Designing a minibinder for Aspergillus Stress response regulator protein 1

Target sequence: MQLLFVENNLAVQKLCHRIGQKLGCEVVVIGSGTAALDHLAMAPTLPHIIFIKTSLPGLSGYELVRIIRTQPPFCNDPQLQSIPLIGLTASASGTNLSRERATGYNDFLRVPLRVSTVGETIGHWSHRQIMGPADVPAWQMKAWHRHHRGPRSRL

Starting binder sequence: MKKKLTKKELKKLEKEFKKFEERNKGPEKKRVELRKELYESYKKSKQSPESRKEFEKLLKKFQNFSKKYQPIFERQNRFRRRIELLKAKQ

Backbone model:
């Protein structure tokens, strides 16, 4: 299992690596939205889930997601489009974002990141097949309701 | 809830997935090469009508390849995601 984190803060990057180690996952951390696009275009292996800081400097997280969903070559690659895109936000839920800025994400996690919440997010999204840029999460799983606060607010 | 797999069953499934990946290595390498070419071409496509035409030809090539090999990619995605789900549940 490969996790990609798009996060510019060095201390948070170290936390992402520790979380991946504790979950038994391979972790790639990329410090900017532009570098994330280059990675996704060129990497021989794609990540299985992508966590994106929403407030990245330069190319923001929501601009990054918009490009992934709408621009070549990303929008033309069904394998890449099947990857869950998870926003990392300080807000109580992703529903506080404008509708335009929330578009294209599959889910949101509240910072600070925890091994437990990242692990639950991986479990929730790893069994779903995502066929397009917009998606409705499978929030109906009992474990999801107990451990995640974001998906219920979107219903 | 789905029945929890044993460690032996999970290792067997991972071995099957590795065999599936190996059989699909050629098409996967081609997909990565085309994706990279299309990315570079898209950046240039805004510079001139000639570079836009080159991009559009490459986009058609990528779309035709994707249509032909999409069942393989979809199967690989489903298999990979099944493994990832089972590993995340420990």

All structures and binding outcomes here are computed predictions, and none has been measured.

Step 1. How does the binder substitution V32I affect the favourability of binding?

Prediction: It goes down. Valine and isoleucine both rest against target P44, but the binder shifts, and its R35 loses packing against target A41 and P73. The extra methyl group may be enough to unsettle the fit. The starting design remains the current lead.

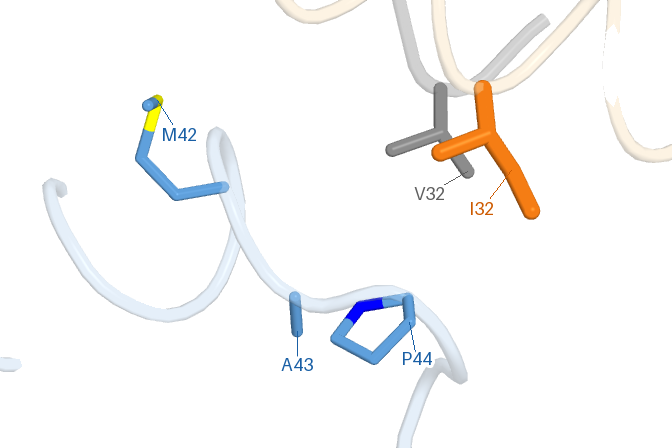
V32I near target M42, A43 and P44, with the old side chain in gray, the new one in orange and target residues in blue. Only one of the repeated predictions is pictured each time, with dashes for its possible hydrogen bonds; only those that persist from model to model count as bonds in the text.

Step 2. With Y39N, does the binder become less sticky toward the target?

Prediction: Yes, much less sticky. Y39, on the binder's first helix, hydrogen-bonds to target D38 and packs against D38, A41, M42, P73 and F74. The variant cannot be placed reliably on the target, so its contacts are unknown. A small polar asparagine probably cannot cover this largely nonpolar patch. The substitution is dropped.

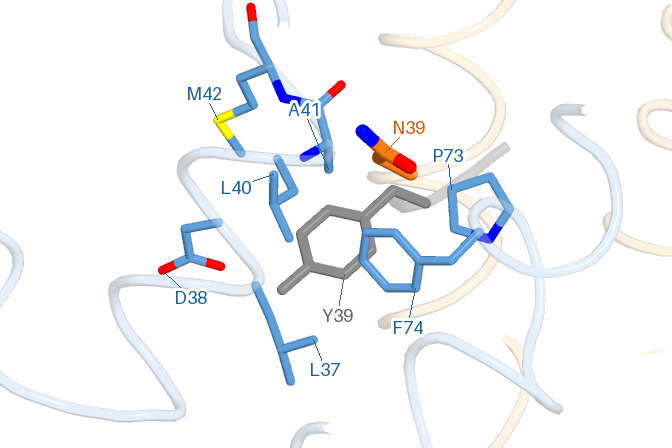
Y39N laid onto the earlier pose, near target D38, A41, M42, P73 and F74.

Step 3. What do E28D and Q63I together do to binding?

Prediction: They weaken it greatly. Binder E28 has no stable contact, and D28 only grazes target Q79. On the second helix, Q63 and I63 both just brush target N76, while binder R81 gains packing against target Q129. These small differences do not explain the loss, and neither substitution is kept.

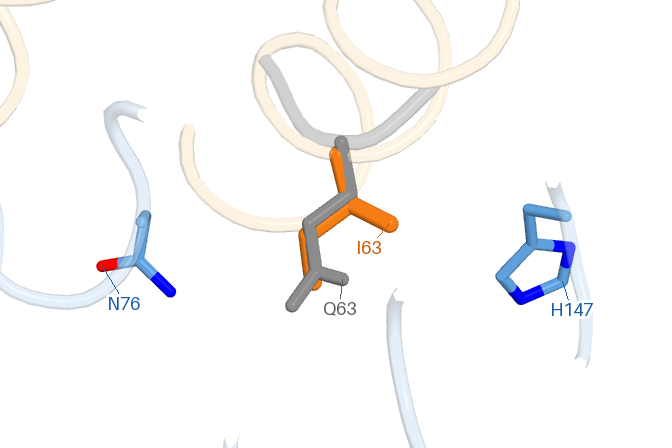
Q63I near target N76 and H147, with the old binder laid onto the new pose.

Step 4. Is the effect of R35W with A88F on affinity enhancing, neutral or detrimental?

Prediction: Strongly detrimental, with no dependable bound arrangement. Binder R35 forms a salt bridge with target D77, hydrogen-bonds to the backbone of L40, A41 and A43, and packs against A41, L46 and P73. Binder A88 has no lasting contact. Tryptophan cannot reproduce arginine's charged network, making R35W the likelier cause, though neither is tested alone. Both are discarded.

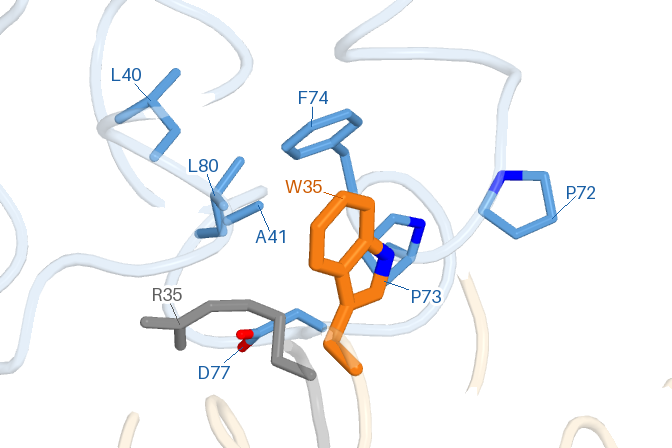
R35W laid onto the earlier pose, near target L40, A41, P73 and D77.

Step 5. What happens to binding if we go with R31K and A88L?

Prediction: It improves. Binder K31 keeps arginine's salt bridge to target D77 and hydrogen bond to Q79, giving up only the packing on Q79. Near the end of the second helix, L88 reaches target L23 and I122, which alanine did not. Binder R81 gains contacts with the target's H48 backbone and Q129, while R35 loses touch with target L46. The added hydrophobic contact is a plausible reason, but the credit belongs to the pair. This becomes the current lead.

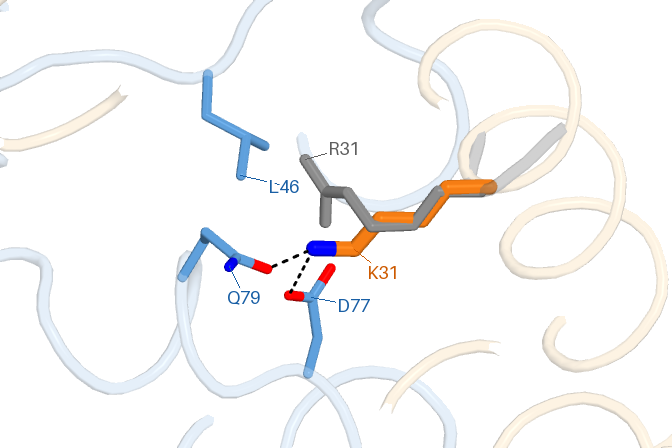
R31K near target L46, D77 and Q79.

Step 6. How does Y39W affect the favourability of binding?

Prediction: It goes down. Tryptophan keeps the hydrogen bond to target D38 and the packing on L37, A41, P73 and F74, but no longer packs on D38 or M42. Binder L59 moves from target N76 to P72, and binder F62 loses target D77. With both smaller and larger replacements faring worse, the patch seems to suit tyrosine's shape. Y39 stays.

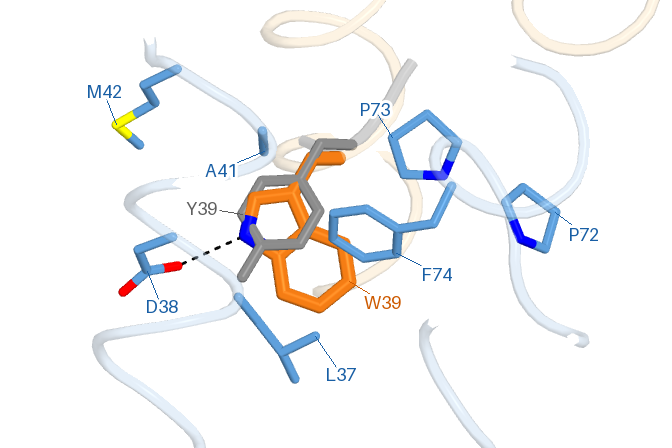
Y39W near target L37, D38, A41, M42, P73 and F74.

Step 7. Does K36R make the binder less sticky?

Prediction: No, it is about equally sticky. Either long, positive side chain lies against target M42, so they appear interchangeable. Binder E40 picks up contact with M42, while binder E84 loses target H48. The current lead is unchanged.

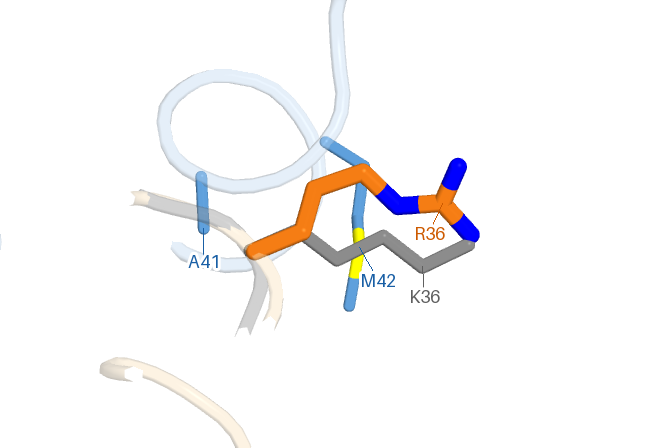
K36R near target A41 and M42.

Step 8. What do S66N and N77T do to binding?

Prediction: They strengthen it. Both sit on the binder's second helix. S66 only skims target N76, whereas the longer N66 hydrogen-bonds to its backbone and packs on P78. In the current lead, binder N77 just grazes target S82, while T77 hydrogen-bonds to Q79. Better-placed polar groups along this target stretch probably help, though their shares cannot be separated. Both are carried forward.

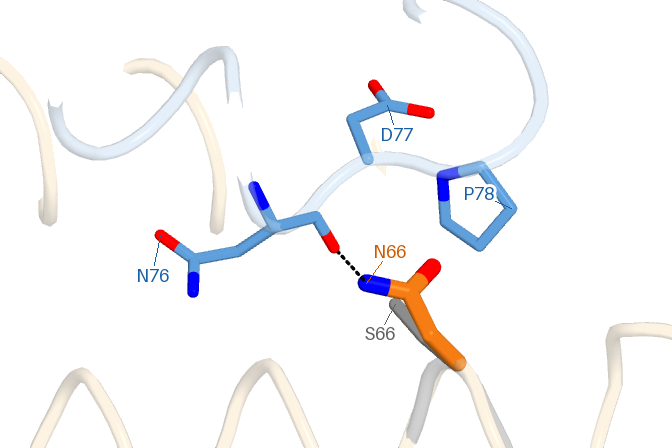
S66N near target N76, D77 and P78.

Step 9. Would you classify E84A as enhancing, neutral or detrimental?

Prediction: Enhancing. Alanine gives up glutamate's hydrogen bond to the target's M1 backbone but still packs on M1 and H48. Binder R80 gains hydrogen bonds with target L46 and H48, and R81 trades the target's H48 backbone for that of S82. Binder N66 and Q70 lose touch with target P78. Removing a long acidic side chain may free the neighbouring arginines to settle against the target. This is now the current lead.

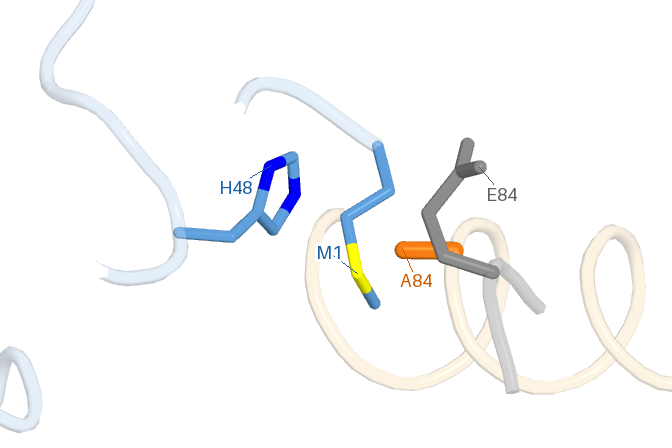
E84A near target M1 and H48.

Step 10. What happens to binding with F62M and R80A?

Prediction: It gets much weaker. Binder F62 packs on target N76 and D77, whereas M62 hardly reaches N76. Binder A80 only brushes target H48, losing R80's hydrogen bonds to L46 and H48. Binder Y39 and R81 also shed contacts, despite scattered gains along the second helix. Two supports are removed at once, so either could be responsible. Neither substitution is kept.

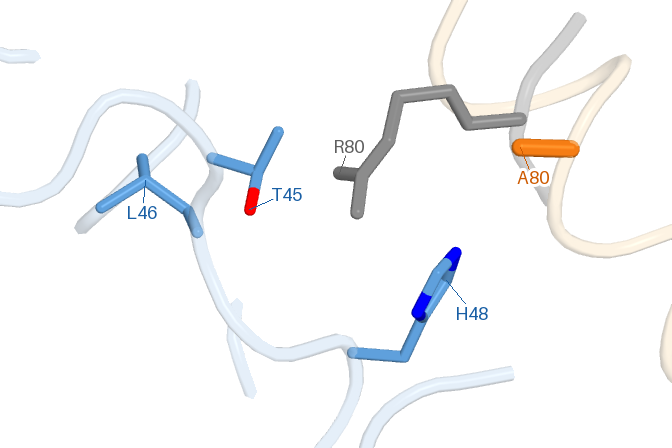
R80A near target T45, L46 and H48.

Step 11. How is the favourability of binding affected by E74N?

Prediction: It is essentially unaffected. Binder E74 scarcely meets target Q79, while N74 hydrogen-bonds to Q79 and D135, and binder Q70 also bonds to D135. These bonds may merely replace ones made with water. The current lead stands.

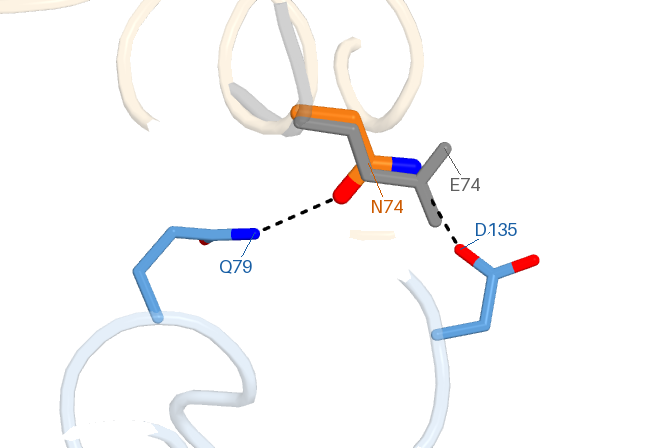
E74N near target Q79 and D135.

Step 12. With Q63I and L85Y, does the binder become less sticky?

Prediction: Yes, less sticky. Binder I63 packs on target N76, which glutamine only skimmed, and Y85 extends leucine's contact with target I130 to S126 and H127. However, binder N66 loses its hydrogen bond to the target's N76 backbone, and R35 loses target P73, as contacts shift around binder Y42 and L59. The new packing may come at the cost of that bond. The pair is dropped.

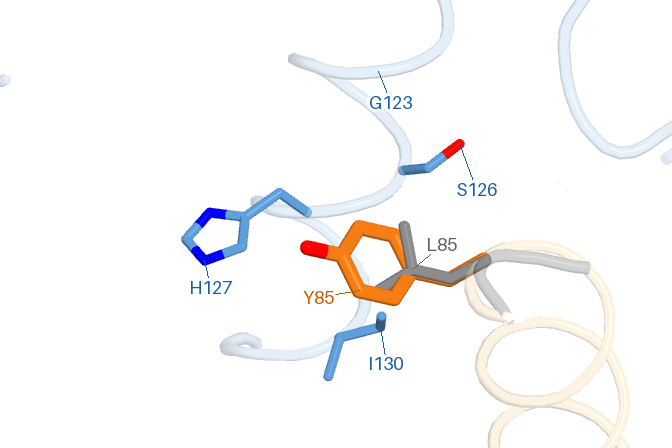
L85Y near target G123, S126, H127 and I130.

Step 13. What does L85Y do to binding when paired with R78H?

Prediction: Nothing notable; binding holds steady. Binder position 78 makes no consistent contact with either side chain, and Y85 again covers target S126, H127 and I130. Tyrosine therefore seems tolerated, which points to Q63I, also present in step 3, as the likelier liability in step 12. The current lead is retained.

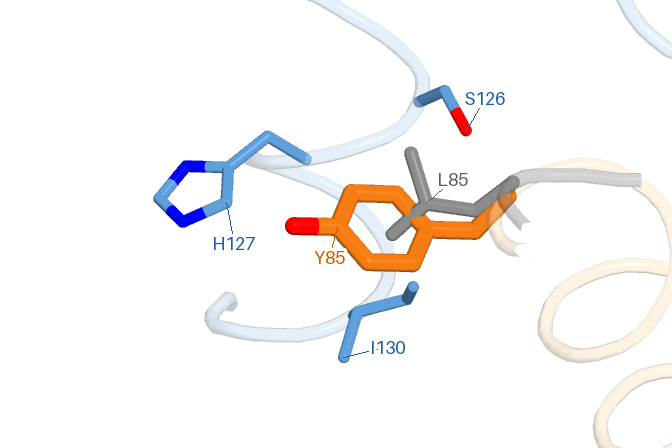
L85Y near target S126, H127 and I130.

Step 14. Is K31N enhancing, neutral or detrimental for affinity?

Prediction: Detrimental. Lysine's salt bridge to target D77 and hydrogen bond to Q79 give way to a neutral hydrogen bond with D77. Binder Y39, N66 and R81 also lose hydrogen bonds to the target backbone, though other contacts appear. The site seems to prefer the reach and positive charge that lysine and arginine share. K31 stays.

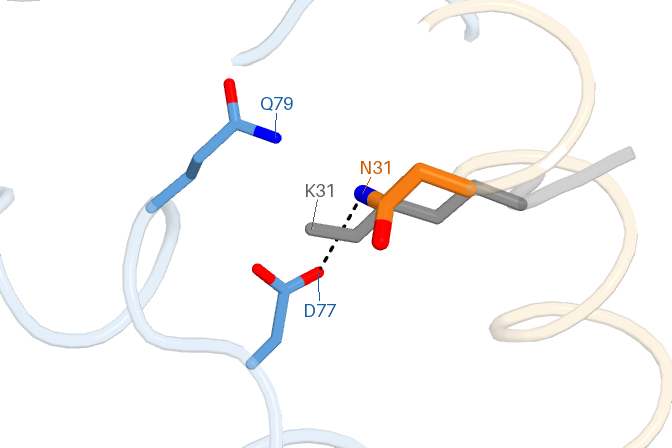
K31N near target D77 and Q79.

Step 15. What happens to binding if we go with F73S?

Prediction: It gets weaker. Binder F73 packs on target Q79. Serine keeps some contact and adds a hydrogen bond through its backbone, and binder Q76 also bonds to Q79. These bonds apparently do not make up for the ring's broad surface. The substitution is discarded.

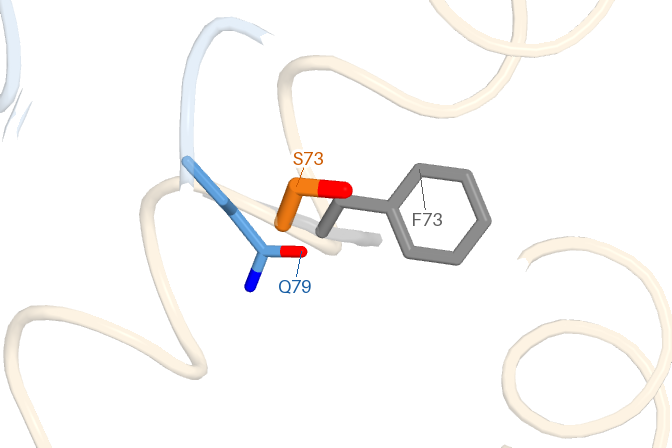
F73S near target Q79.

The best design overall comes from step 9. It carries R31K, S66N, N77T, E84A and A88L, and is predicted to bind far better than the start, with a confidently modelled interface.

Final binder sequence: MKKKLTKKELKKLEKEFKKFEERNKGPEKKKVELRKELYESYKKSKQSPESRKEFEKLLKKFQNFNKKYQPIFERQTRFRRRIALLKLKQ

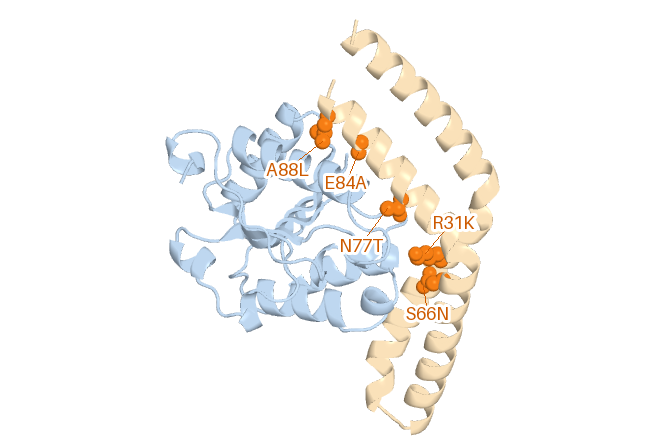
The final complex, with the target in pale blue, the binder in pale orange and side chains that differ from the start as orange spheres.

What does this target want from a binder?

On the binder's first helix, the predictions favor tyrosine at 39 against target D38, A41, P73 and F74, and arginine at 35 linking target D77 to the backbone of L40, A41 and A43. They also favor a long positive side chain at 31 for D77, and valine at 32 beside target P44.

On the second helix, they favor phenylalanine at 73 against target Q79 and a small alanine at 84, beside the hydrogen-bonding R80 and R81. With less certainty, since these were changed in pairs, they favor keeping F62 and R80, asparagine at 66 for the target's N76 backbone along with threonine at 77, and leucine at 88 against target I122.

The predictions argue against resizing Y39, removing the positive charge at 31 or shrinking F73, and probably against replacing R35 or placing isoleucine at 63. Extra contacts from positions 74 and 85 bring no clear predicted gain.